Researcher: The target is the Activator of Hsp90 ATPase homologue 1/2-like C-terminal domain-containing protein from Corynebacterium camporealensis: MEHSEPVEEFEPTGEVVRGDNGPEIIIVRSFPQSAELVWDYLTGRDDFERWYGRWKRINETTYHLETWDGKDSADAVAVEAEKPKYLHLNVKTESGRESELKVFFEPEADGGCDMEFHHQFHNDEEAIAELGPRWEFLLDRLMLVLAGDDVNSVVLDNYLPHQKEHYQL

The starting design is a 63-residue minibinder: MSEEEADEKFEELFRRLKEAFEAGDYPEFINLYNQVMKYARTRARRELARELFRRYLERKRRR

Modelled complex:
């Protein structure tokens, strides 16, 4: 843009937990919007592409996803979708890494909702330390889109590399 | 983290959240909001923070 200025470093808000089925990234976001509206932004093609990157339907249950920076691509298979409560995708990257995305919504009495985002891995993965901050960034872009704000209000440098240590196994 | 430490964290973060709201510093507001919600142990605190987010949305619409 213009000249370089210091970028604000954001504190991580999610976590990595290690369970019997492997490590798992967990991030919670609390929205003033309803679960149904947030669901539509997660699953509607035009809205998804405003915060995540690119989305192409391959067939009834399979989607090709690419992140905004083109660095990650994967095929996602919908295992279960119970709108607006629960979404479960199996994910396979081009490198063959398999993982699962699970998203839970809890509506709140004031009309908002909590979204609990899980990225479940099957094995210890060095990539998790970078993926955690990348998900924090992407979910904040989702919040900005829902707020009617510019997604470029946050940049990846707000999260990386300083959040990596928090997400290391 | 003890409950006392979480409550102290909430109080400091919520003060900063209000300052970011008043200053119109929207990237800082979103990050602080997420941190506030992490330490908001009661429904009342969560609703207080979410209401401030709604005020932020209302301000944006007027502009």
């Amino acid at each position: 843009m213009e000249h370089s200025e210091p970028v604000e470093e954001f504190e991580p808000t999610g976590e990595v937990v290690r369970g019997d089925n492997g490590p798992e990234i967990i991030i919670v976001r609390s929205f003033p919007q309803s679960a149904e509206l947030v669901w539509d932004y997660l699953t509607g093609r035009d809205d998804f592409e405003r915060w995540y990157g690119r989305w192409k339907r391959i067939n009834e249950t399979t989607y090709h996803l690419e992140t905004w920076d083109g660095k990650d691509s994967a095929d996602a298979v919908a295992v279960e979708a119970e709108k607006p409560k629960y979404l479960h995708l199996n994910v396979k990257t081009e490198s063959g890494r398999e993982s699962e995305l699970k998203v839970f919504f809890e509506p709140e009495a004031d009309g908002g909702c909590d979204m609990e985002f899980h990225h479940q891995f099957h094995n210890d993965e060095e990539a998790i330390a970078e993926l955690g901050p990348r998900w924090e960034f992407l979910l904040d872009r989702l919040m900005l889109v829902l707020a009617g704000d510019d997604v470029n209000s946050v940049v990846l440098d707000n999260y990386l590399p300083h959040q990596k240590e928090h997400y290391q196994l | 983290m003890s409950e006392e430490e979480a409550d102290e964290k909430f109080e400091e973060l919520f003060r900063r959240l209000k300052e970011a709201f008043e200053a119109g510093d929207y990237p800082e507001f979103i990050n602080l909001y997420n941190q506030v919600m992490k330490y908001a142990r009661t429904r009342a605190r969560r609703e207080l923070a979410r209401e401030l987010f709604r005020r932020y949305l209302e301000r944006k619409r007027r502009r």

Where does it sit?

Modeller: Its second and third helices cover the target's strand residues R29 and S30, the neighbouring P32, and a helix carrying D140, M143 and A147. Acidic target residues ring the site, including E8, E11, E108, D110, D114 and D149. All structures and binding effects here are computed, not measured. Each mutant is compared with the template, the best design so far.

Researcher: Take N31→W with Y56→F. Binder N31 rests on target F10, and Y56 hydrogen-bonds to target D149.

Modeller: Predicted affinity is lower, so the template stays. W31 touches target E8 and F10, but F56 has no lasting contact. Losing the tyrosine hydroxyl may be the cost, or the bulky tryptophan may disturb nearby packing.

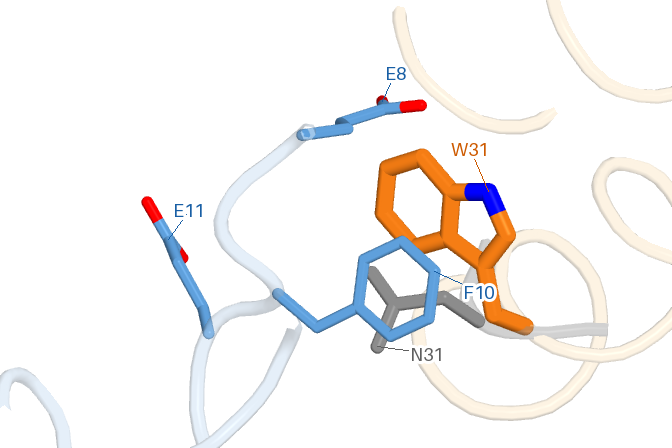
N31→W near target E8, F10 and E11, with the old side chain gray, the new one orange and target residues blue. The close-ups each come from a single predicted structure, whose polar contacts are dashed; only those that persist from model to model count as bonds in the text.

Researcher: What about Y33→N and Q35→K? Y33 lies against target S30 and M143 and bonds to the S30 backbone, while Q35 touches target E11.

Modeller: Predicted affinity is far lower. Both new side chains only graze those partners, and binder R54 loses hold of target P32. Asparagine is probably too short to replace the ring, though the lysine may share the blame.

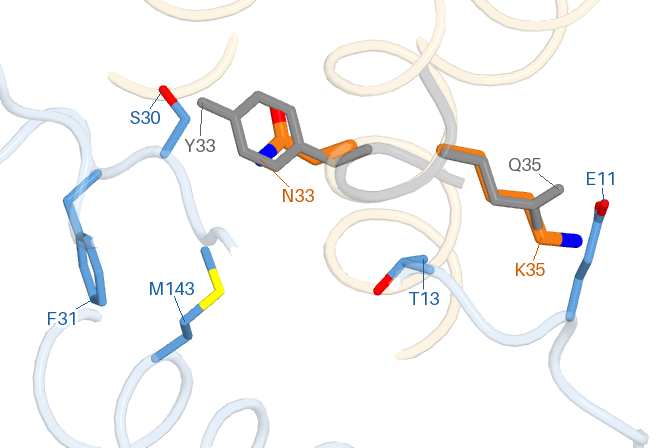
Y33→N and Q35→K with target E11, T13, S30, F31 and M143.

Researcher: And P27→K with Q35→L? The proline touches target S153, and the glutamine target E11.

Modeller: This mutant has higher predicted affinity and becomes the template. K27 lies against target E8, L35 covers target E11 and T13, and binder K38 gains a bond to the T13 backbone. A positive charge near an acidic stretch and broader packing by leucine are both plausible reasons.

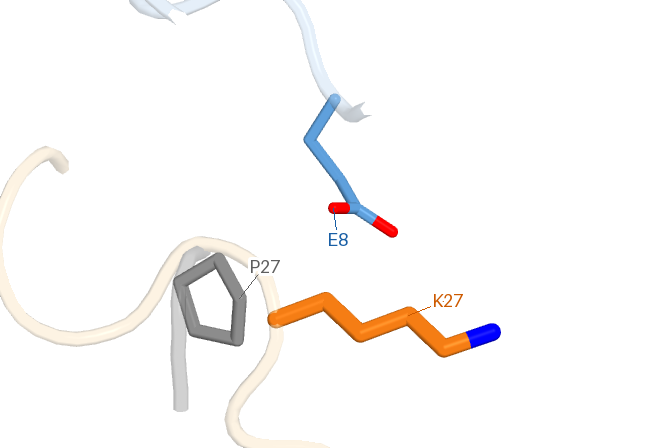
P27→K near target E8, with the old binder laid onto the new pose.

Researcher: Consider Y33→H and R54→H. Y33 sits on target S30 and M143. R54 bonds to the backbone of target P32 and forms a salt bridge with target D110.

Modeller: The pair lowers predicted affinity and is dropped. H33 scarcely reaches S30. H54 still touches P32 and bonds to the D110 backbone, but the salt bridge is gone. Histidine, shorter and mostly uncharged, seems a weak substitute at one or both positions.

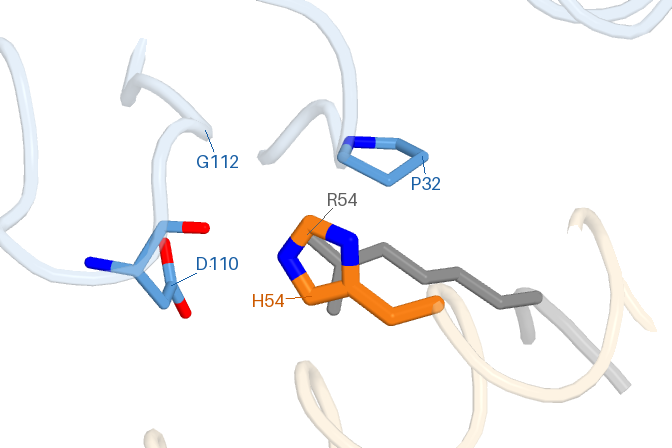
R54→H beside target P32, D110 and G112.

Researcher: How about Y33→K with N34→I? Beside Y33's contacts with target S30 and M143, N34 touches target T13 and R29 and hydrogen-bonds to target D140.

Modeller: Predicted affinity falls sharply, and there is no reliable pose to inspect. Presumably lysine cannot reproduce the ring's flat packing, and isoleucine has no polar group to offer D140.

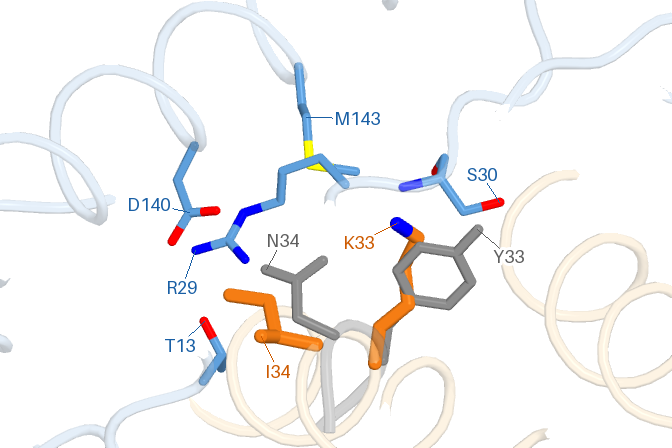
Y33→K and N34→I laid onto the template's pose, with target T13, R29, S30, D140 and M143.

Researcher: Next is K38→N with R61→L. K38 bonds to the backbone of target T13, and R61 just brushes target A147.

Modeller: Predicted affinity is about the same, so the template is kept. N38 preserves the backbone bond, which needs a donor but no charge. L61 touches target D149 without evident benefit.

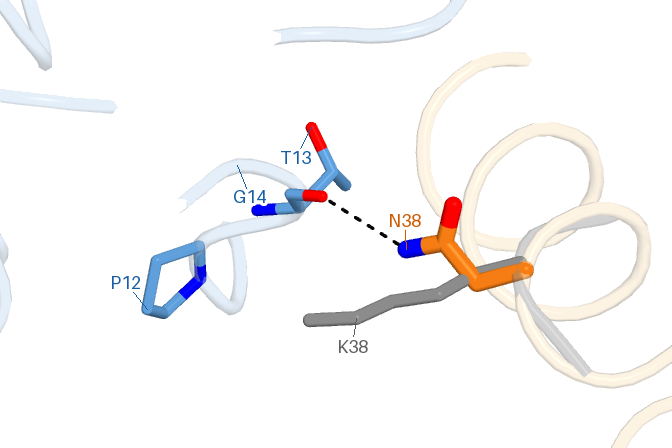
K38→N beside target P12, T13 and G14.

Researcher: What do K27→A and M37→Q do? K27 touches target E8, and M37 target S30.

Modeller: They leave predicted affinity essentially level and are not kept. A27 only skims target F10 and S153, while Q37, similar in length to methionine, still rests on S30. The lysine's contact with E8 looks dispensable.

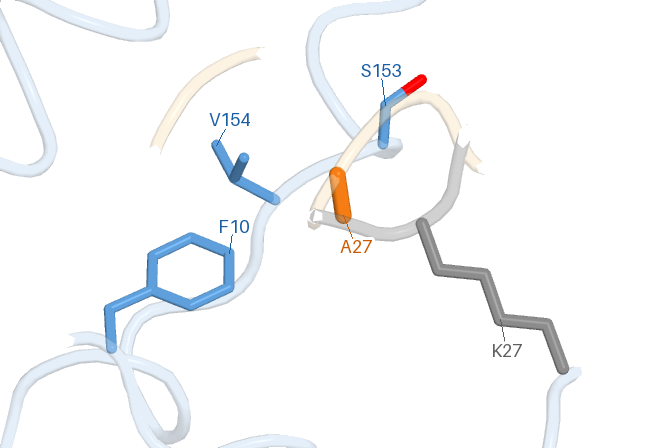
K27→A near target F10, S153 and V154, with the old binder laid onto the new pose.

Researcher: And S2→T with A44→E? Neither original residue has a lasting target contact.

Modeller: There is no real change in predicted affinity, or any in the template. The replacements also stay clear of the target, which likely explains it.

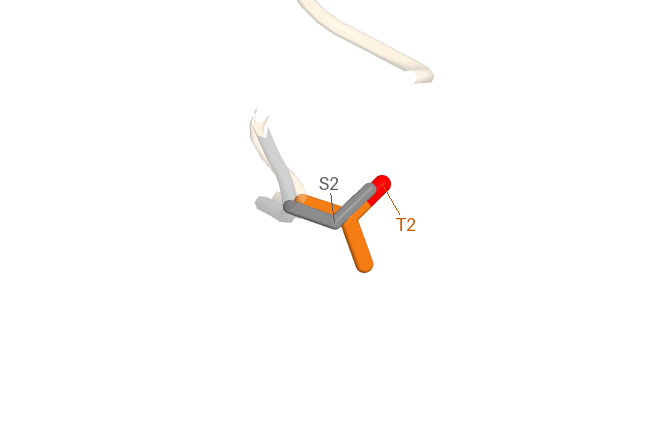
S2→T, with no target residue close enough to draw.

Researcher: Take M37→P and R46→Y. M37 rests on target S30, and R46 forms a salt bridge with target D114.

Modeller: Predicted affinity is much lower, with no dependable pose. Proline lacks the backbone NH that a helix needs, so it may distort the binder's second helix. Tyrosine also gives up the charge pairing, and the two effects cannot be separated.

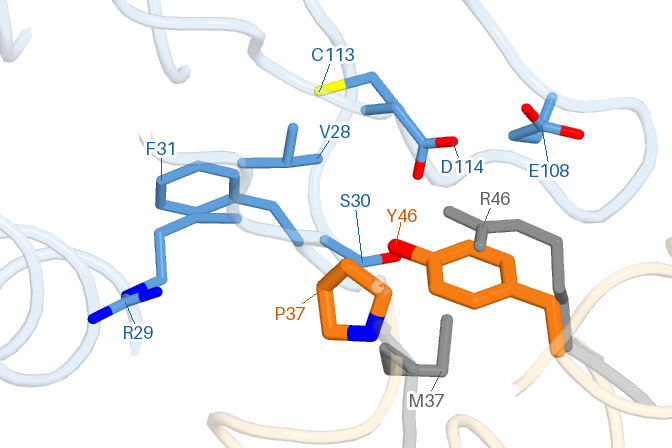
M37→P and R46→Y laid onto the template's pose, near target S30, E108 and D114.

Researcher: What about K27→A with N31→Q? K27 touches target E8, while N31 touches target F10 and bonds to the backbone of target E11.

Modeller: Predicted affinity holds steady, and so does the template. The pose shifts: A27 meets target S153, and Q31 keeps F10 while bonding to target Y159. Binder R16 gains a salt bridge to E8, but N34 and L35 leave target T13, so gains and losses may cancel.

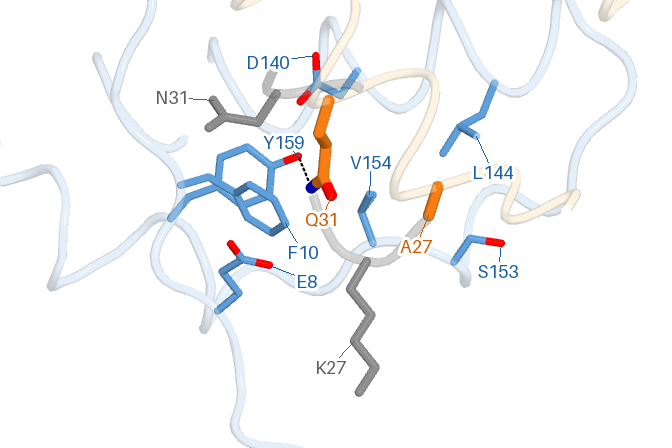
K27→A and N31→Q near target E8, F10, S153 and Y159.

Researcher: Now K38→N with E47→W. K38 bonds to the backbone of target T13, and E47 sits near the like charge of target D110.

Modeller: The mutant is comparable in predicted affinity and is set aside. N38 again keeps the bond, and W47 lies against D110. Removing the repulsion brings no visible gain, perhaps because solvent already screens it.

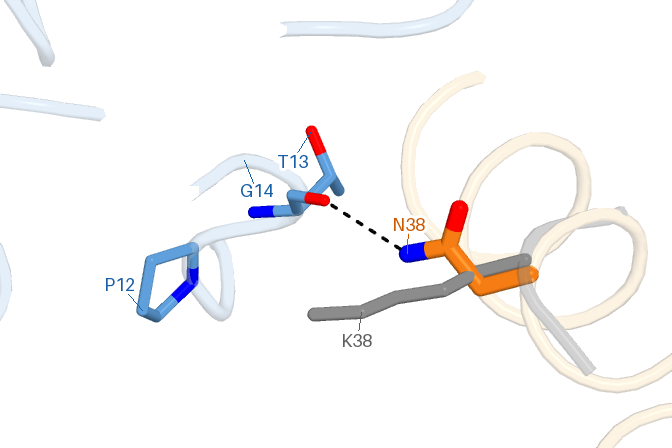
K38→N with target P12, T13 and G14.

Researcher: And L35→Y with E47→D? L35 covers target E11 and T13, and E47 is close to target D110.

Modeller: Here predicted affinity is lower. Y35 adds contact with target F10 and bonds to the E11 backbone, but binder N31 loses its own bond there, and I30 leaves target D140. D47 lies near both target E108 and D110. Crowding by the ring or added repulsion could be responsible.

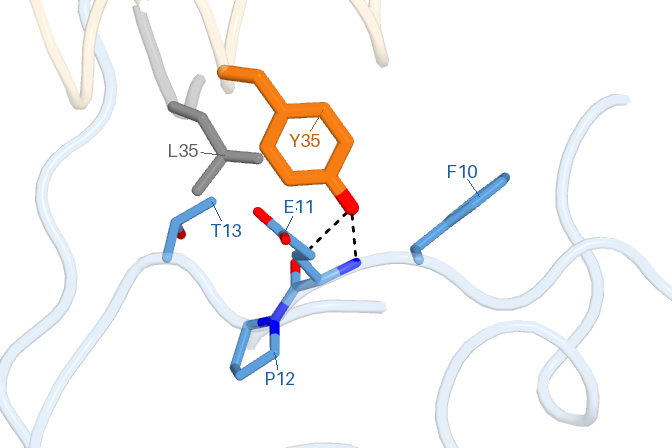
L35→Y beside target F10, E11, P12 and T13.

Researcher: Consider N34→A and K60→D. N34 hydrogen-bonds to target D140. K60 forms a salt bridge with target D149 and a hydrogen bond with target S153.

Modeller: Predicted affinity drops, leaving the template in place. A34 still touches target T13 and R29 but cannot bond to D140, and D60 loses steady contact altogether. Either loss could matter, and an acid is a poor match for D149.

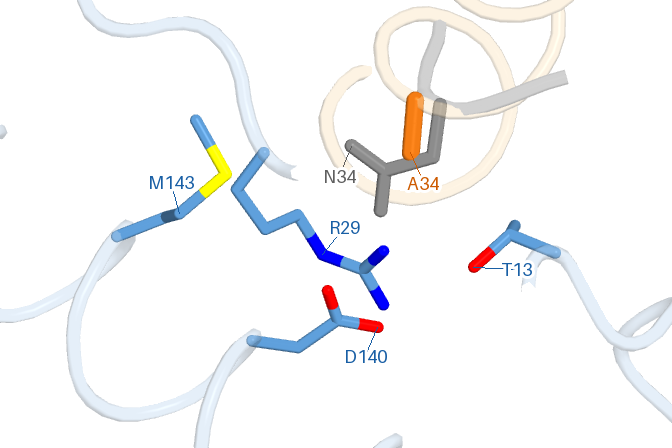
N34→A among target T13, R29, D140 and M143.

Researcher: What of M37→R with R50→L? M37 touches target S30. R50 bonds to S30, lies against target P32 and E108, and forms salt bridges with target D110 and D114.

Modeller: Predicted affinity barely moves, and the template is unchanged. L50 retains only P32, but R37 now bonds to S30 and pairs with E108 and D114. The new arginine appears to take over, suggesting that this acidic patch accepts a positive charge from either helix.

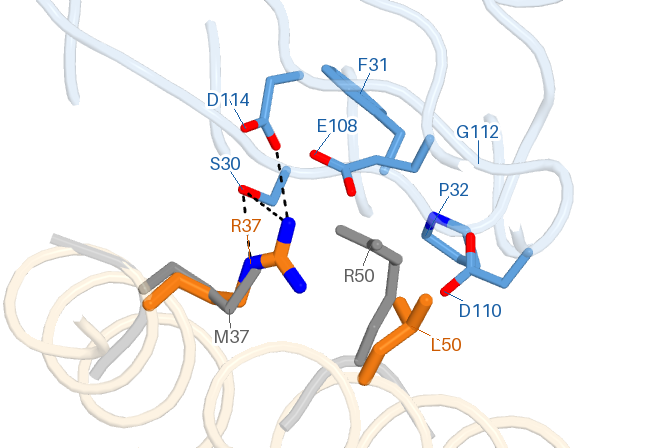
M37→R and R50→L near target S30, P32, E108, D110 and D114.

Researcher: Next, R16→N and F53→K. R16 forms a salt bridge with target E11, and F53 lies on target P32 and M143.

Modeller: The result is a large fall in predicted affinity, and no convincing pose emerges. Lysine would put a charge against a nonpolar patch and might unsettle the binder's own packing. The lost salt bridge could contribute too.

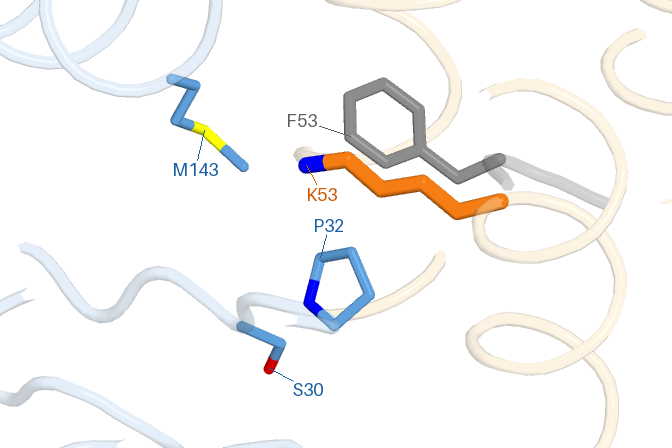
F53→K beside target S30, P32 and M143.

Researcher: How about Y26→M with N31→I? Y26 has no steady target contact. N31 touches target F10 and bonds to the backbone of target E11.

Modeller: Predicted affinity is higher, and this becomes the template. The pose shifts, with M26 reaching target A147 and D149 and I31 resting on F10. Binder N34 gains target M143, K27 moves to target S153, and K38 pairs with E11. Better nonpolar packing is a likely reason, though neither mutation can be credited alone.

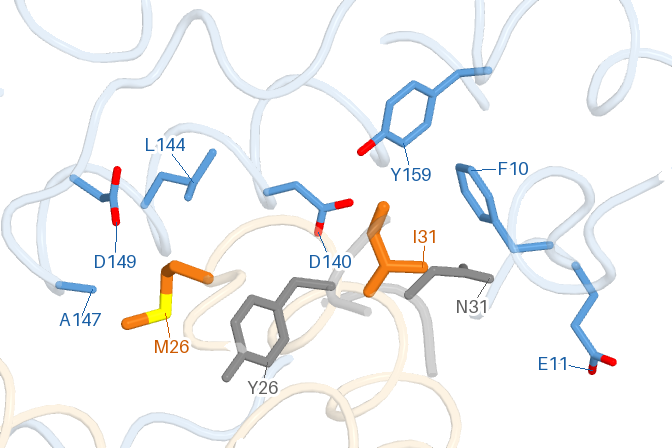
Y26→M and N31→I near target F10, E11, A147 and D149.

Researcher: And L35→Q with E51→D? L35 touches target E11, and E51 has no regular partner on the target.

Modeller: Predicted affinity is about equal, so neither is adopted. Q35 bonds to the E11 backbone, and D51 stays uninvolved. Binder K38 and Y39 lose their bonds to E11 while K27 pairs with target E8, apparently an even trade.

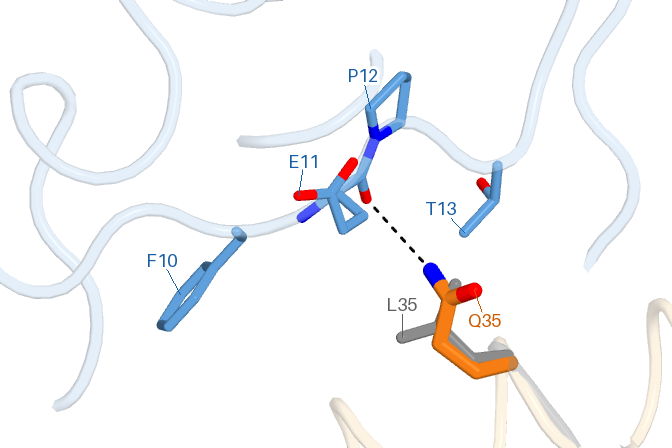
L35→Q next to target F10, E11, P12 and T13.

Researcher: Take I30→S and N34→D. I30 lies against target M143 and L144. N34 touches target R29 and M143 and bonds to target D140.

Modeller: Predicted affinity is far lower, and the pose is too uncertain to read. Serine would leave the nonpolar pair poorly covered, while aspartate would face D140 with a like charge in place of a hydrogen-bond donor.

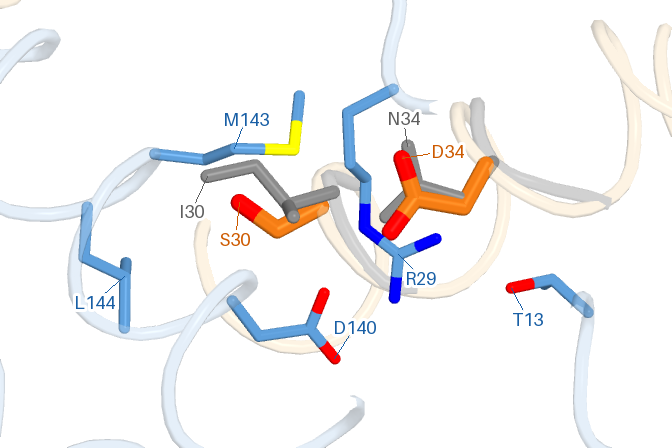
I30→S and N34→D laid onto the template's pose, near target R29, D140, M143 and L144.

Researcher: What about E28→L with R55→E? E28 only grazes target V7, and R55 makes no steady target contact.

Modeller: Predicted affinity is much as before, and the template stands. L28 brushes target E9, and E55 stays off the target. Both positions seem too peripheral to matter much.

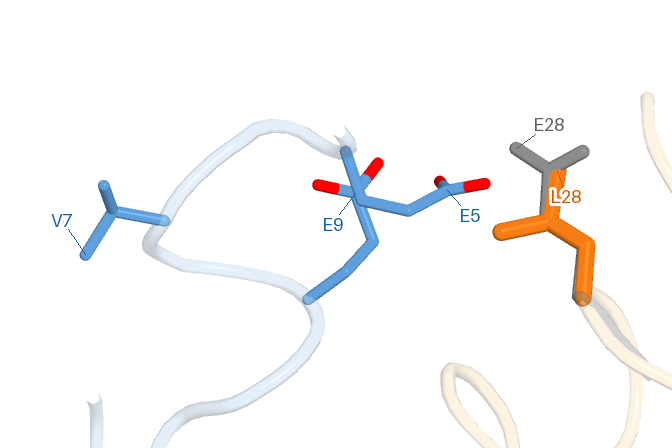
E28→L near target E5, V7 and E9.

Researcher: Which design comes out best overall?

Modeller: The one carrying Y26→M, P27→K, N31→I and Q35→L. Its predicted affinity is far higher than the start's, and its interface is modelled with confidence: MSEEEADEKFEELFRRLKEAFEAGDMKEFIILYNLVMKYARTRARRELARELFRRYLERKRRR

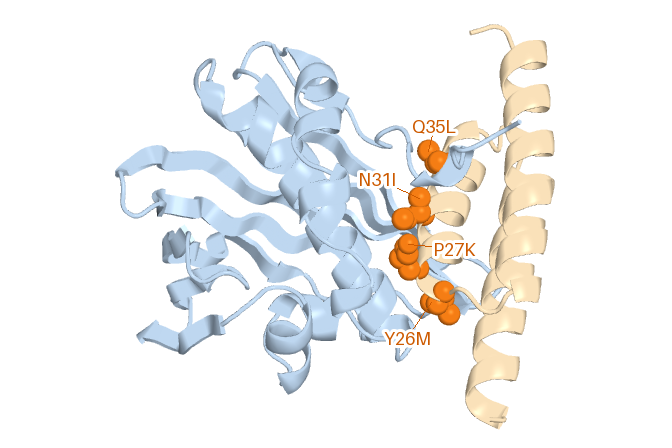
The final complex, with the target pale blue, the binder pale orange and side chains that differ from the start as orange spheres.

Researcher: So what does this target want from a binder?

Modeller: The predictions favor a nonpolar centre with polar anchors, although the paired mutations make individual roles an inference. Binder Y33 supplies a ring and hydroxyl for target S30 and M143, and every mutant replacing it has lower predicted affinity. The same holds for N34, a neutral donor to target D140. Nonpolar binder residues cover the rest: I30 on target M143 and L144, F53 and L57 on P32, M26 on A147 and I31 on F10.

Around them, the predictions favor positive charges: binder R46, R50 and R54 facing the target's E108, D110 and D114 patch, and K60 facing D149. Arginine at 37 may stand in for R50, and binder positions 27, 35 and 38 allow some variety. They argue against proline at 37, small polar or charged residues at 30, 33 or 53, and acids facing target D140 or D149, and they offer no support for bulky rings at 31 or 35.